A nanobody against yeast Pcc1, substitution by substitution

The target was Pcc1 from budding yeast, a small protein annotated as a transcription factor and known as a subunit of the KEOPS complex. The site was a largely helical surface with adjoining loop residues, mixing hydrophobic side chains with polar and acidic ones. Every structure and outcome described here was computed, and none rests on a binding measurement.

Target sequence: MATSLPYTLNLSIPFESARQAEIACKTLSPDPILKVNELNVKYSHDSNTLTCAFSGVSDRVIRVAVSNVIDNIKTIIECMDEFDGKEDELFQ

Starting nanobody, 113 residues: QVQLVESGGGLVQPGRSLRLSCAASGYTGPFIRMAWYRQAPGKQRELVASIFSNGNTNYADSVKGRFTISRDNGKNTVYLQMNSLKPEDTAVYYCNVIYLDYWGQGTQVTVSS

Predicted complex (target, then binder):
């Protein structure tokens, strides 16, 4: 029987380019491999937008997860701002 | 060209500790997220631990409480402290910068009597 995760939330985060959204998605994606039975987070990208889809057993679980993901996204954005115009060096 | 060089593996008895290191060369940017993976013979490569530049960490359930990932921001180096090693931890350990698709040759860890 599938585990029920009845509480959901989606975040949509615009980036300056499709490349940035792709990098952000790839940087965050390993987290789904380490999920617990009480939470699932899926990342996807389309055009310049990163989408984070949360499913959890309670509102509290979702709030904690969202806070953690936002901290990680902030770190990613800060790194991209530091390397403004230099994204190609990150993929050589 | 980016190179990732893992070191610190070896043969140890159960219950002992090892510290793995991973150094990147040819990479001039900050690491957003680094990870350690492992692959045992006949098994798929699995994520062991990861760390963001903000210090956030994730661990596989099988190593939680025994392994600690850490990083040195000034040297683009990531470490894996492996305590209370078990025979099932035997594998080749690889480091990786998550959004870069580069892999080193790995370092062998063997835990046996």
């Amino acid at each position: 029987m599938a585990t029920s995760l009845p509480y959901t939330l989606n975040l949509s985060i615009p980036f300056e380019s499709a490349r940035q959204a792709e990098i952000a998605c790839k940087t965050l994606s390993p987290d789904p491999i380490l999920k617990v039975n009480e939470l699932n987070v899926k990342y996807s990208h389309d055009s310049n937008t990163l989408t984070c889809a949360f499913s959890g057993v309670s509102d509290r679980v979702i709030r904690v997860a969202v806070s953690n993901v936002i901290d990680n996204i902030k770190t990613i954005i800060e790194c991209m701002d530091e390397f403004d115009g230099k994204e190609d060096e990150l993929f050589q | 060209q980016v190179q990732l060089v893992e070191s610190g593996g070896g043969l140890v008895q159960p219950g002992r500790s090892l510290r793995l290191s991973c150094a990147a060369s040819g990479y001039t940017g900050p690491f957003i997220r680094m990870a350690w993976y492992r692959q045992a013979p006949g098994k798929q490569r699995e994520l062991v631990a990861s760390i963001f530049s903000n210090g956030n960490t994730n661990y596989a359930d099988s190593v939680k409480g025994r392994f600690t990932i850490s990083r040195d921001n000034g040297k683009n180096t990531v470490y894996l402290q492996m305590n209370s090693l078990k025979p099932e931890d035997t594998a080749v350990y690889y480091c990786n910068v998550i959004y870069l698709d580069y892999w080193g040759q790995g370092t062998q860890v063997t835990v046996s009597s």

Numbering runs sequentially along each chain and follows no antibody scheme. In the starting model, CDR1 lay against the target's Thr27, Ile76, Cys79, Phe83 and Leu90, and its Arg33 formed a salt bridge with target Asp31. CDR2 met the target around Leu28, Asn72 and Thr75, while CDR3 reached Ile23, Thr27, Pro30 and the C-terminal tail. Each step made one or more substitutions in the parent, meaning the best nanobody up to that point, and was judged against it.

1. F52L was predicted to make the nanobody bind worse. Phe52, in CDR2, had packed against the target's Leu28 and Asn72, and with leucine there the complex could not be modelled with confidence. Leucine is also hydrophobic, so the position probably needed the breadth of a ring. The starting design remained the parent.

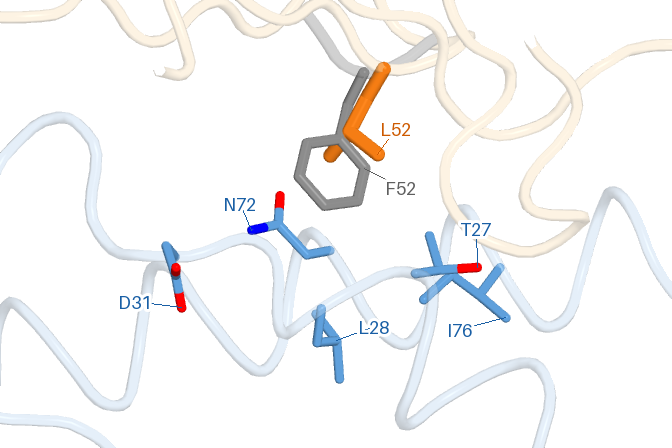
F52L beside target Thr27, Leu28, Asp31, Asn72 and Ile76, with the old side chain gray, the new one orange and target residues blue, as in all the close-ups. These views use one predicted model apiece and draw its polar contacts as dashes; a bond that most other predictions lack is treated as absent in the text.

2. For T28N, the prediction was that binding held about steady. Thr28 in CDR1 had only grazed the target's Phe83 and Glu89, and asparagine grazed Phe83 alone. The binder's Arg33 gained a hydrogen bond to the backbone of target Leu28, without evident benefit. Exchanging small polar residues at the rim apparently mattered little, and the substitution was not kept.

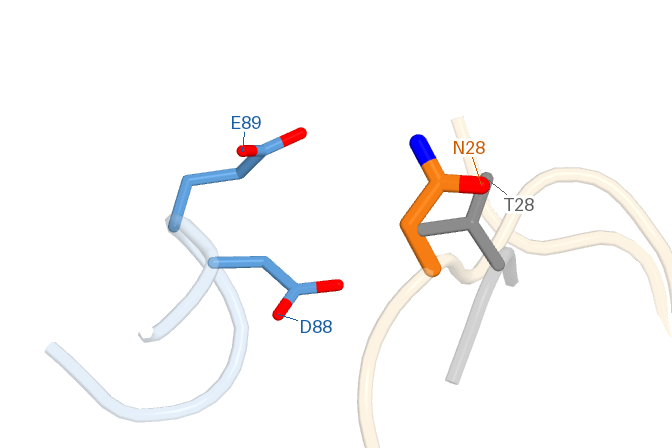
T28N near target Asp88 and Glu89.

3. G29L and R33Q, both in CDR1, gave a far looser predicted binder than the parent. Gly29 had scarcely touched the target's Phe83 and Leu90. Arg33 had packed on target Thr27, hydrogen-bonded to its backbone and paired with Asp31. No reliable pose emerged. Glutamine lacks arginine's reach and charge, but replacing a glycine can also strain a loop, so either could have been responsible. Both were discarded.

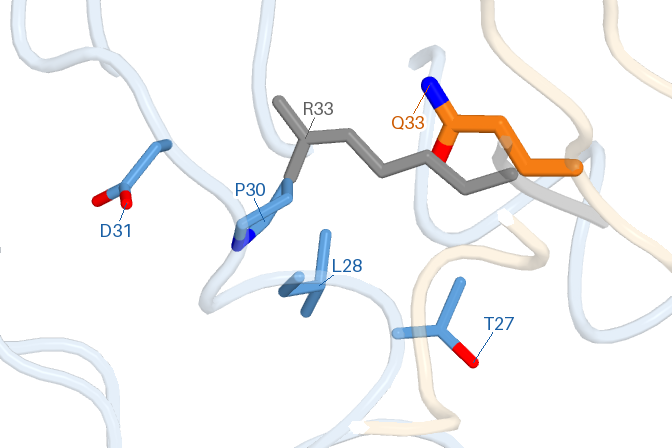
R33Q with target Thr27, Leu28, Pro30 and Asp31.

4. N56G with Y99V greatly weakened predicted binding. Asn56 in CDR2 had hydrogen-bonded to the target's Asn72, and Tyr99 in CDR3 had covered its Ile23, Leu90 and Phe91. The variant had no dependable binding mode. Glycine cannot make that side-chain bond, and valine was probably too short to span the hydrophobic patch, though the two effects could not be separated. The parent stood.

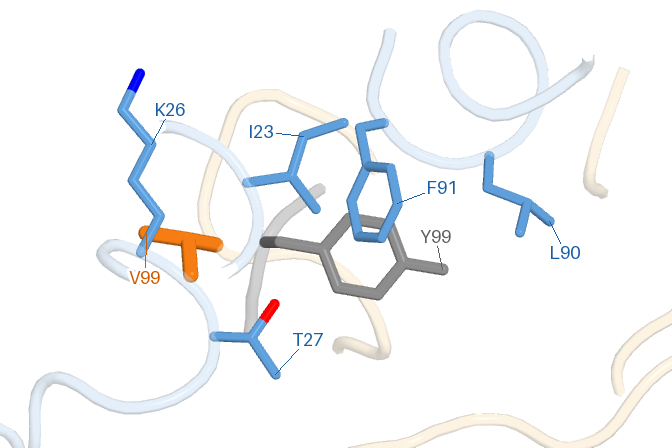
Y99V with target Ile23, Lys26, Thr27, Leu90 and Phe91.

5. Introduced into the parent, F52W produced a predicted gain in binding. Where phenylalanine had met the target's Leu28 and Asn72, tryptophan packed on Thr27, Asn72 and Ile76. The larger ring seemed to bridge the two helices more fully, outweighing the loss of the hydrogen bond from binder Asn56 to target Asn72. This design became the parent.

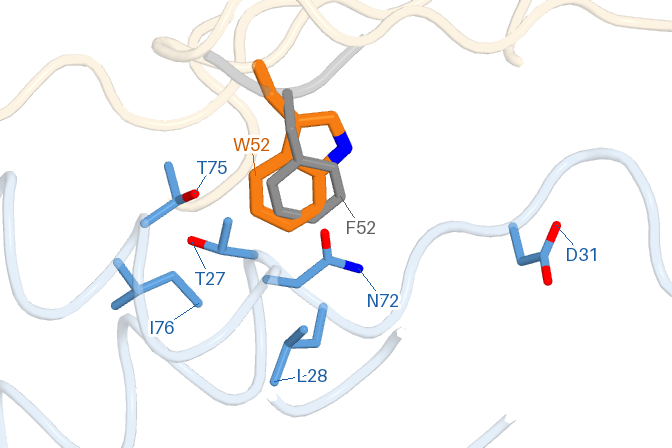
F52W among target Thr27, Leu28, Asp31, Asn72, Thr75 and Ile76.

6. Modelling P30L with Y99L suggested essentially unchanged binding. The binder's Pro30, in CDR1, had rested on target Cys79 and Phe83, whereas leucine found no stable contact. At position 99, leucine traded tyrosine's contact with target Ile23 for Lys26, Thr27 and Phe91. Elsewhere, the binder's Arg33 shifted its packing from target Thr27 to Pro30, Asn56 regained its bond to target Asn72, and Asn58 met target Pro32. Gains and losses may have cancelled, and neither substitution was kept.

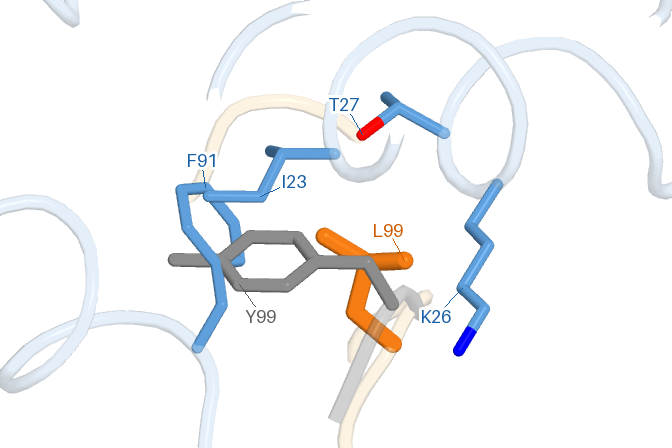
Y99L with target Ile23, Lys26, Thr27 and Phe91.

7. N54S and I98V together made the nanobody a better binder in the model. Asn54 in CDR2 had hydrogen-bonded to target Thr75, which serine only brushed. Val98 in CDR3 packed on the target's Thr27 and Pro30, just as isoleucine had, and the binder's Tyr99 gained contact with target Lys26. These contacts hardly explained the gain, although a smaller residue at 98 may have let the loop sit closer. Both substitutions were carried forward.

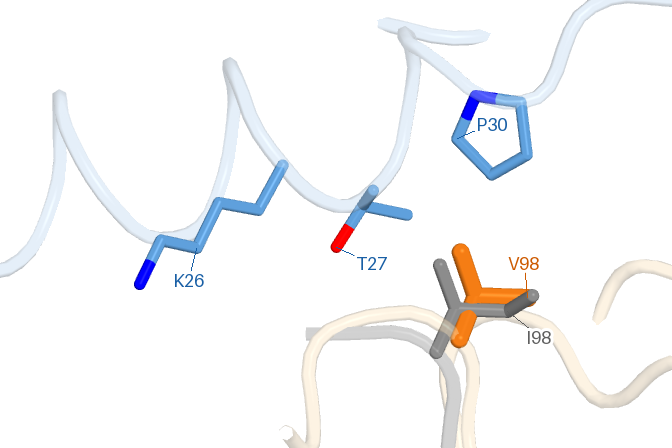
I98V against target Lys26, Thr27 and Pro30.

8. With W52S and N58W, both in CDR2, predicted binding deteriorated sharply. In this parent, Trp52 lay across the target's Thr27, Leu28, Asn72, Thr75 and Ile76, and Asn58 touched its Pro32. The variant could not be placed convincingly. Serine would leave that broad surface bare, and a tryptophan at 58 evidently did not compensate and may have added crowding. The pair was dropped.

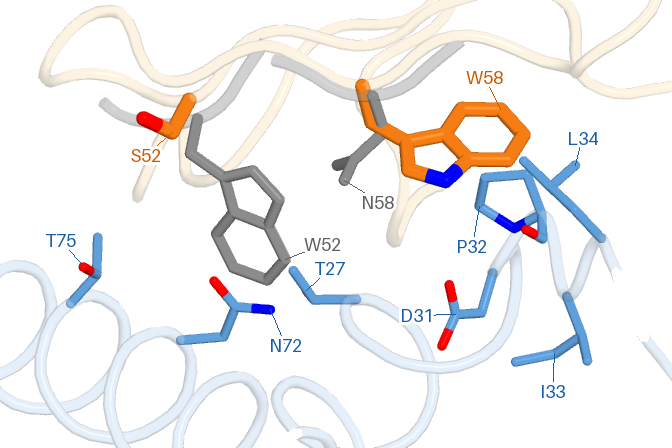
W52S and N58W, with the variant laid onto the earlier design's pose, beside target Thr27, Asp31, Pro32, Asn72 and Thr75.

9. T28S, W52F and V98I yielded a looser predicted binder than the parent. Ser28 lost threonine's glancing contact with target Phe83, and Ile98 met the same target residues as valine, Thr27 and Pro30. Phe52 retained only Asn72 from tryptophan's broad footprint on the target. That loss agreed with step 5, though the other substitutions may have contributed. The parent was retained.

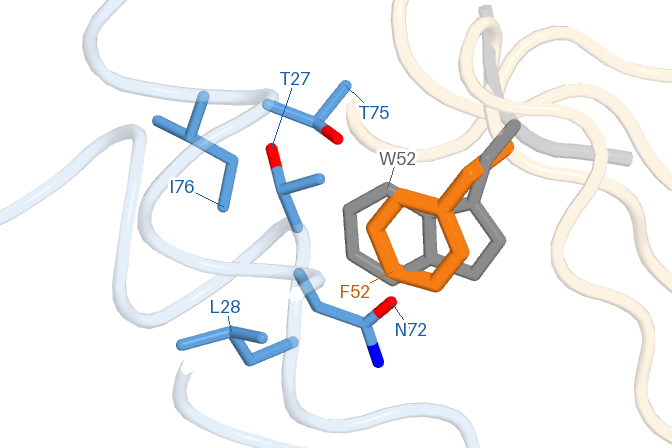
W52F with target Thr27, Leu28, Asn72, Thr75 and Ile76.

10. I32A, Y99W and Y102K improved predicted binding. Ala32 in CDR1 kept isoleucine's contacts with target Ile76 and Cys79 but gave up Thr27. Trp99 kept the target's Ile23 and Phe91 and exchanged Lys26 for Glu87. In CDR3, Tyr102 had made no lasting contact, whereas Lys102 hydrogen-bonded to the backbone of target Phe91. The binder's N-terminus also engaged: Gln1 packed on target Gln92, and Val2 packed on target Leu90 and formed a backbone-to-backbone hydrogen bond with it. Binder Pro30 lost its contact with target Phe83. A firmer hold on the target's tail was a plausible explanation, but no single substitution could be credited. All three entered the parent.

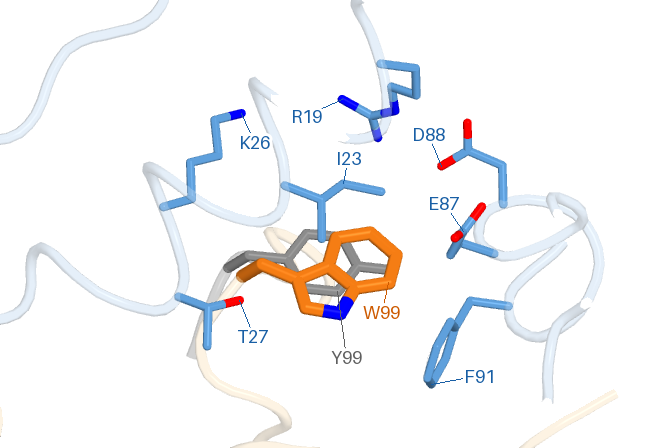
Y99W with target Arg19, Ile23, Lys26, Thr27, Glu87, Asp88 and Phe91.

11. Introduced into this parent, Y27L and F31I produced a predicted loss in binding. In CDR1, Tyr27 had packed on the target's Phe83 and Leu90, and Phe31 on its Phe83 and Phe91. Leu27 merely skimmed target Leu90, and Ile31 target Cys79. Binder Pro30 picked up target Glu82, but the tail lost its contacts with the binder's Gln1 and Val97 and its backbone bond to Val2. Removing both rings at once probably left this hydrophobic cluster poorly covered. Neither substitution was kept.

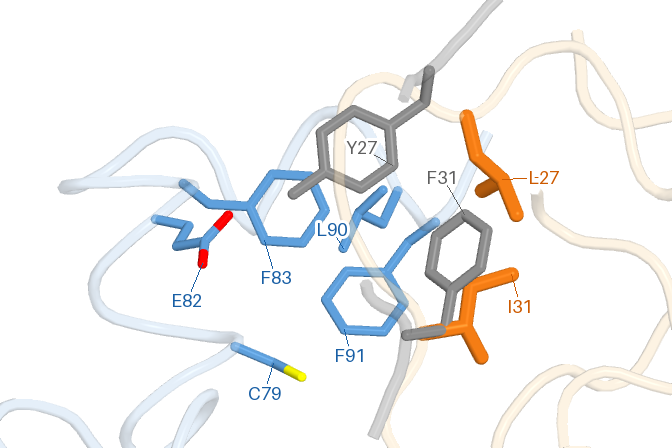
F31I and Y27L with target Cys79, Glu82, Phe83, Leu90 and Phe91.

12. Modelling V98I alone suggested poorer binding. Isoleucine packed on the target's Thr27 and Pro30 as valine had. The binder's framework Leu47 lost contact with target Pro30, while the binder's own Pro30 gained target Glu82. The contacts offered no clear cause, but the extra carbon may have been awkward in a snug space, consistent with steps 7 and 9. Valine stayed.

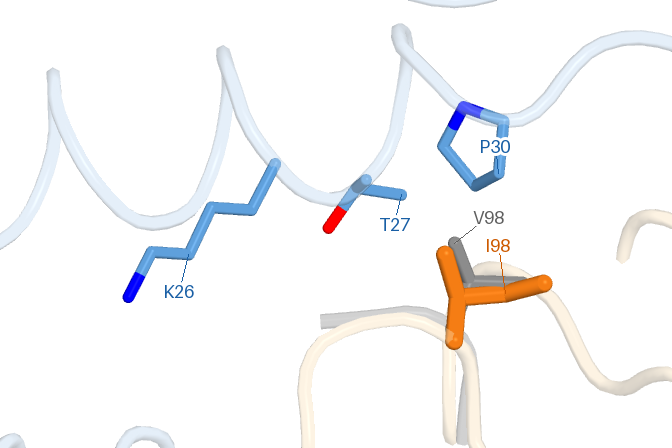
V98I against target Lys26, Thr27 and Pro30.

13. W52H with Y59I was predicted to make the nanobody bind much worse, and no trustworthy pose was found. Tyr59 in CDR2 had made no consistent target contact, while Trp52 had spanned the target's Thr27, Leu28, Asn72, Thr75 and Ile76. The smaller, more polar histidine was the likelier cause, although Ile59 could have disturbed the nanobody's own structure. The parent was unchanged.

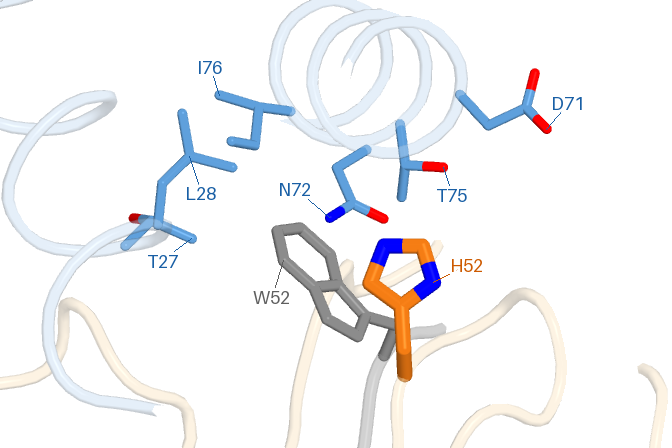
W52H with target Thr27, Leu28, Asp71, Asn72, Thr75 and Ile76.

14. For W52L, W99I and L100P, the model indicated that binding deteriorated. The pose shifted, and Leu52 held only target Asn72. Ile99 kept target Ile23 but left Glu87 and Phe91 for Ile76, Cys79 and Met80, while Pro100 met target Phe83 in place of leucine's Phe91. New contacts joined the binder's Val2, Tyr27 and Ser53 to the target's Phe83, Glu82 and Thr75, respectively, but the binder's N-terminus released the tail. The new arrangement apparently could not make up for what it surrendered, and it was set aside.

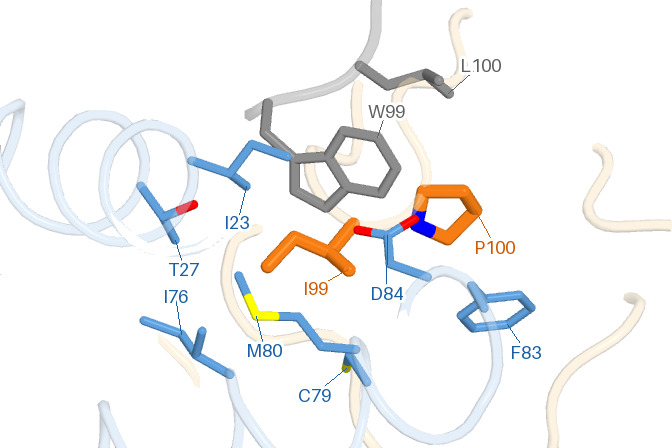
W99I and L100P, with the old binder laid onto the new pose, beside target Ile23, Thr27, Ile76, Cys79, Met80, Phe83 and Asp84.

15. R33M and L100W gave a far looser predicted binder than the parent. Arg33 had hydrogen-bonded to the backbone of target Thr27 and packed on Thr27 and Pro30, whereas methionine only brushed these and Asp31. Trp100 packed on target Phe91, as leucine had. The binder's Ser50 and Trp52 gained hydrogen bonds to target Asp31, but its Val2, Phe31 and Val97 lost packing on target Leu90, Phe83 and Phe91, respectively. Methionine's side chain cannot donate a hydrogen bond, and the bulkier Trp100 may have disturbed the tail. Both were rejected.

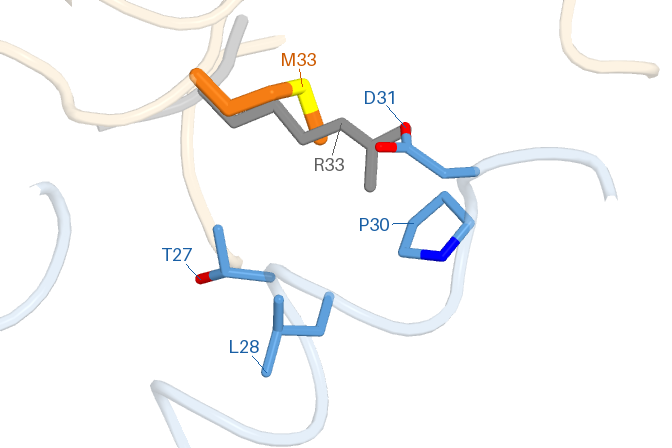
R33M with target Thr27, Leu28, Pro30 and Asp31.

16. A32L with V98M severely weakened predicted binding. Ala32 had sat against the target's Ile76 and Cys79, and Val98 against its Thr27 and Pro30. The variant gave no credible pose. Crowding was a reasonable guess, particularly at 98, where even isoleucine had been unfavorable. Position 32 had accommodated isoleucine in earlier parents, so size alone was a weaker argument there. The parent stood.

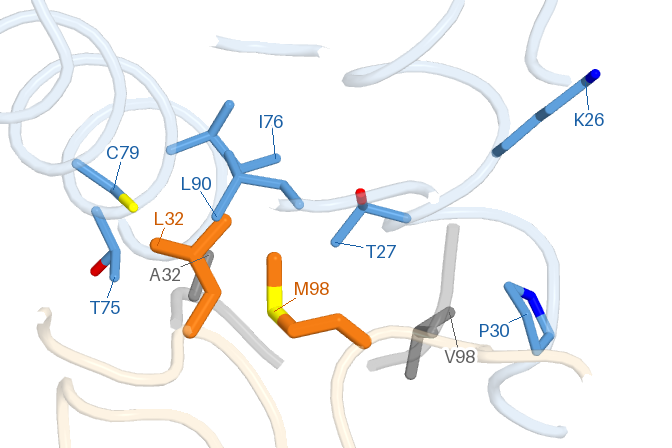
A32L and V98M with target Lys26, Thr27, Pro30, Thr75, Ile76, Cys79 and Leu90.

17. Introduced into the parent, Y27D and S53V produced a predicted gain in binding. Asp27 gave up tyrosine's packing on target Phe83 and Leu90 and made no steady contact. Val53 in CDR2, like serine, only grazed target Thr75 and Cys79. The binder's Phe31 gained target Leu90 and Trp99 gained target Asp88, while the binder's Pro30, Leu47 and Val97 lost target Cys79, Pro30 and Phe91, respectively. The benefit may have been indirect, with Phe31 taking over from the tyrosine, and it could not be assigned to either substitution. Both were kept.

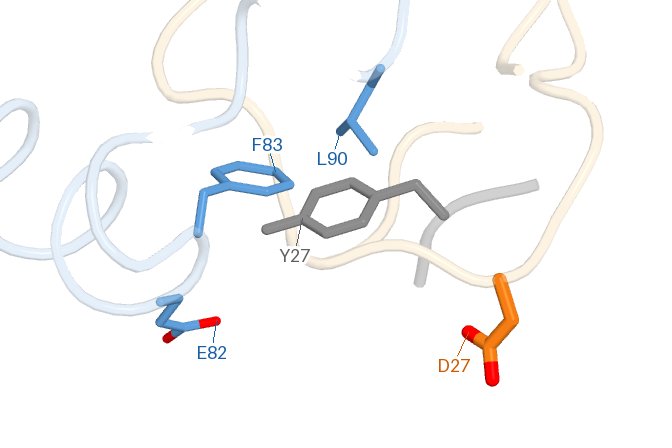
Y27D near target Glu82, Phe83 and Leu90.

The design from step 17 was the best overall. It carried Y27D, I32A, F52W, S53V, N54S, I98V, Y99W and Y102K, had a confidently modelled interface, and was predicted to bind far better than the starting nanobody.

Final sequence: QVQLVESGGGLVQPGRSLRLSCAASGDTGPFARMAWYRQAPGKQRELVASIWVSGNTNYADSVKGRFTISRDNGKNTVYLQMNSLKPEDTAVYYCNVVWLDKWGQGTQVTVSS

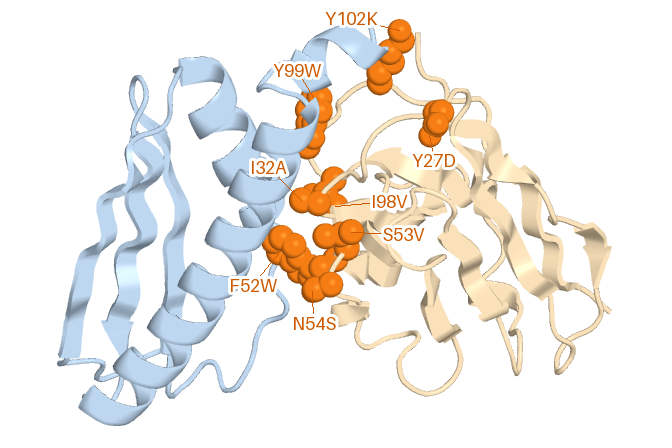
The whole final complex, with the target pale blue, the binder pale orange and side chains that differ from the start shown as orange spheres.

For this target, the predictions favored a large aromatic residue at binder position 52, with tryptophan covering the target's Thr27, Leu28, Asn72 and Ile76. At target Thr27 and Pro30, they favored compact valine at 98 and arginine at 33, which hydrogen-bonded to the backbone of both. These preferences were isolated only at 52 and 98; the rest came from combined substitutions and contacts. Alanine at 32 sufficed against target Ile76 and Cys79. The target's Ile23, Phe83, Leu90 and Phe91 were best served by hydrophobic cover from Phe31, Trp99 and Leu100, with the binder's Val2 and Lys102 hydrogen-bonding to the backbone of the tail. The tyrosine at binder position 27 and the side-chain hydrogen bonds from 54 and 56 appeared dispensable. The predictions argued against a smaller residue at 52, a larger one at 98, replacing Arg33, or removing the rings at 27 and 31 together.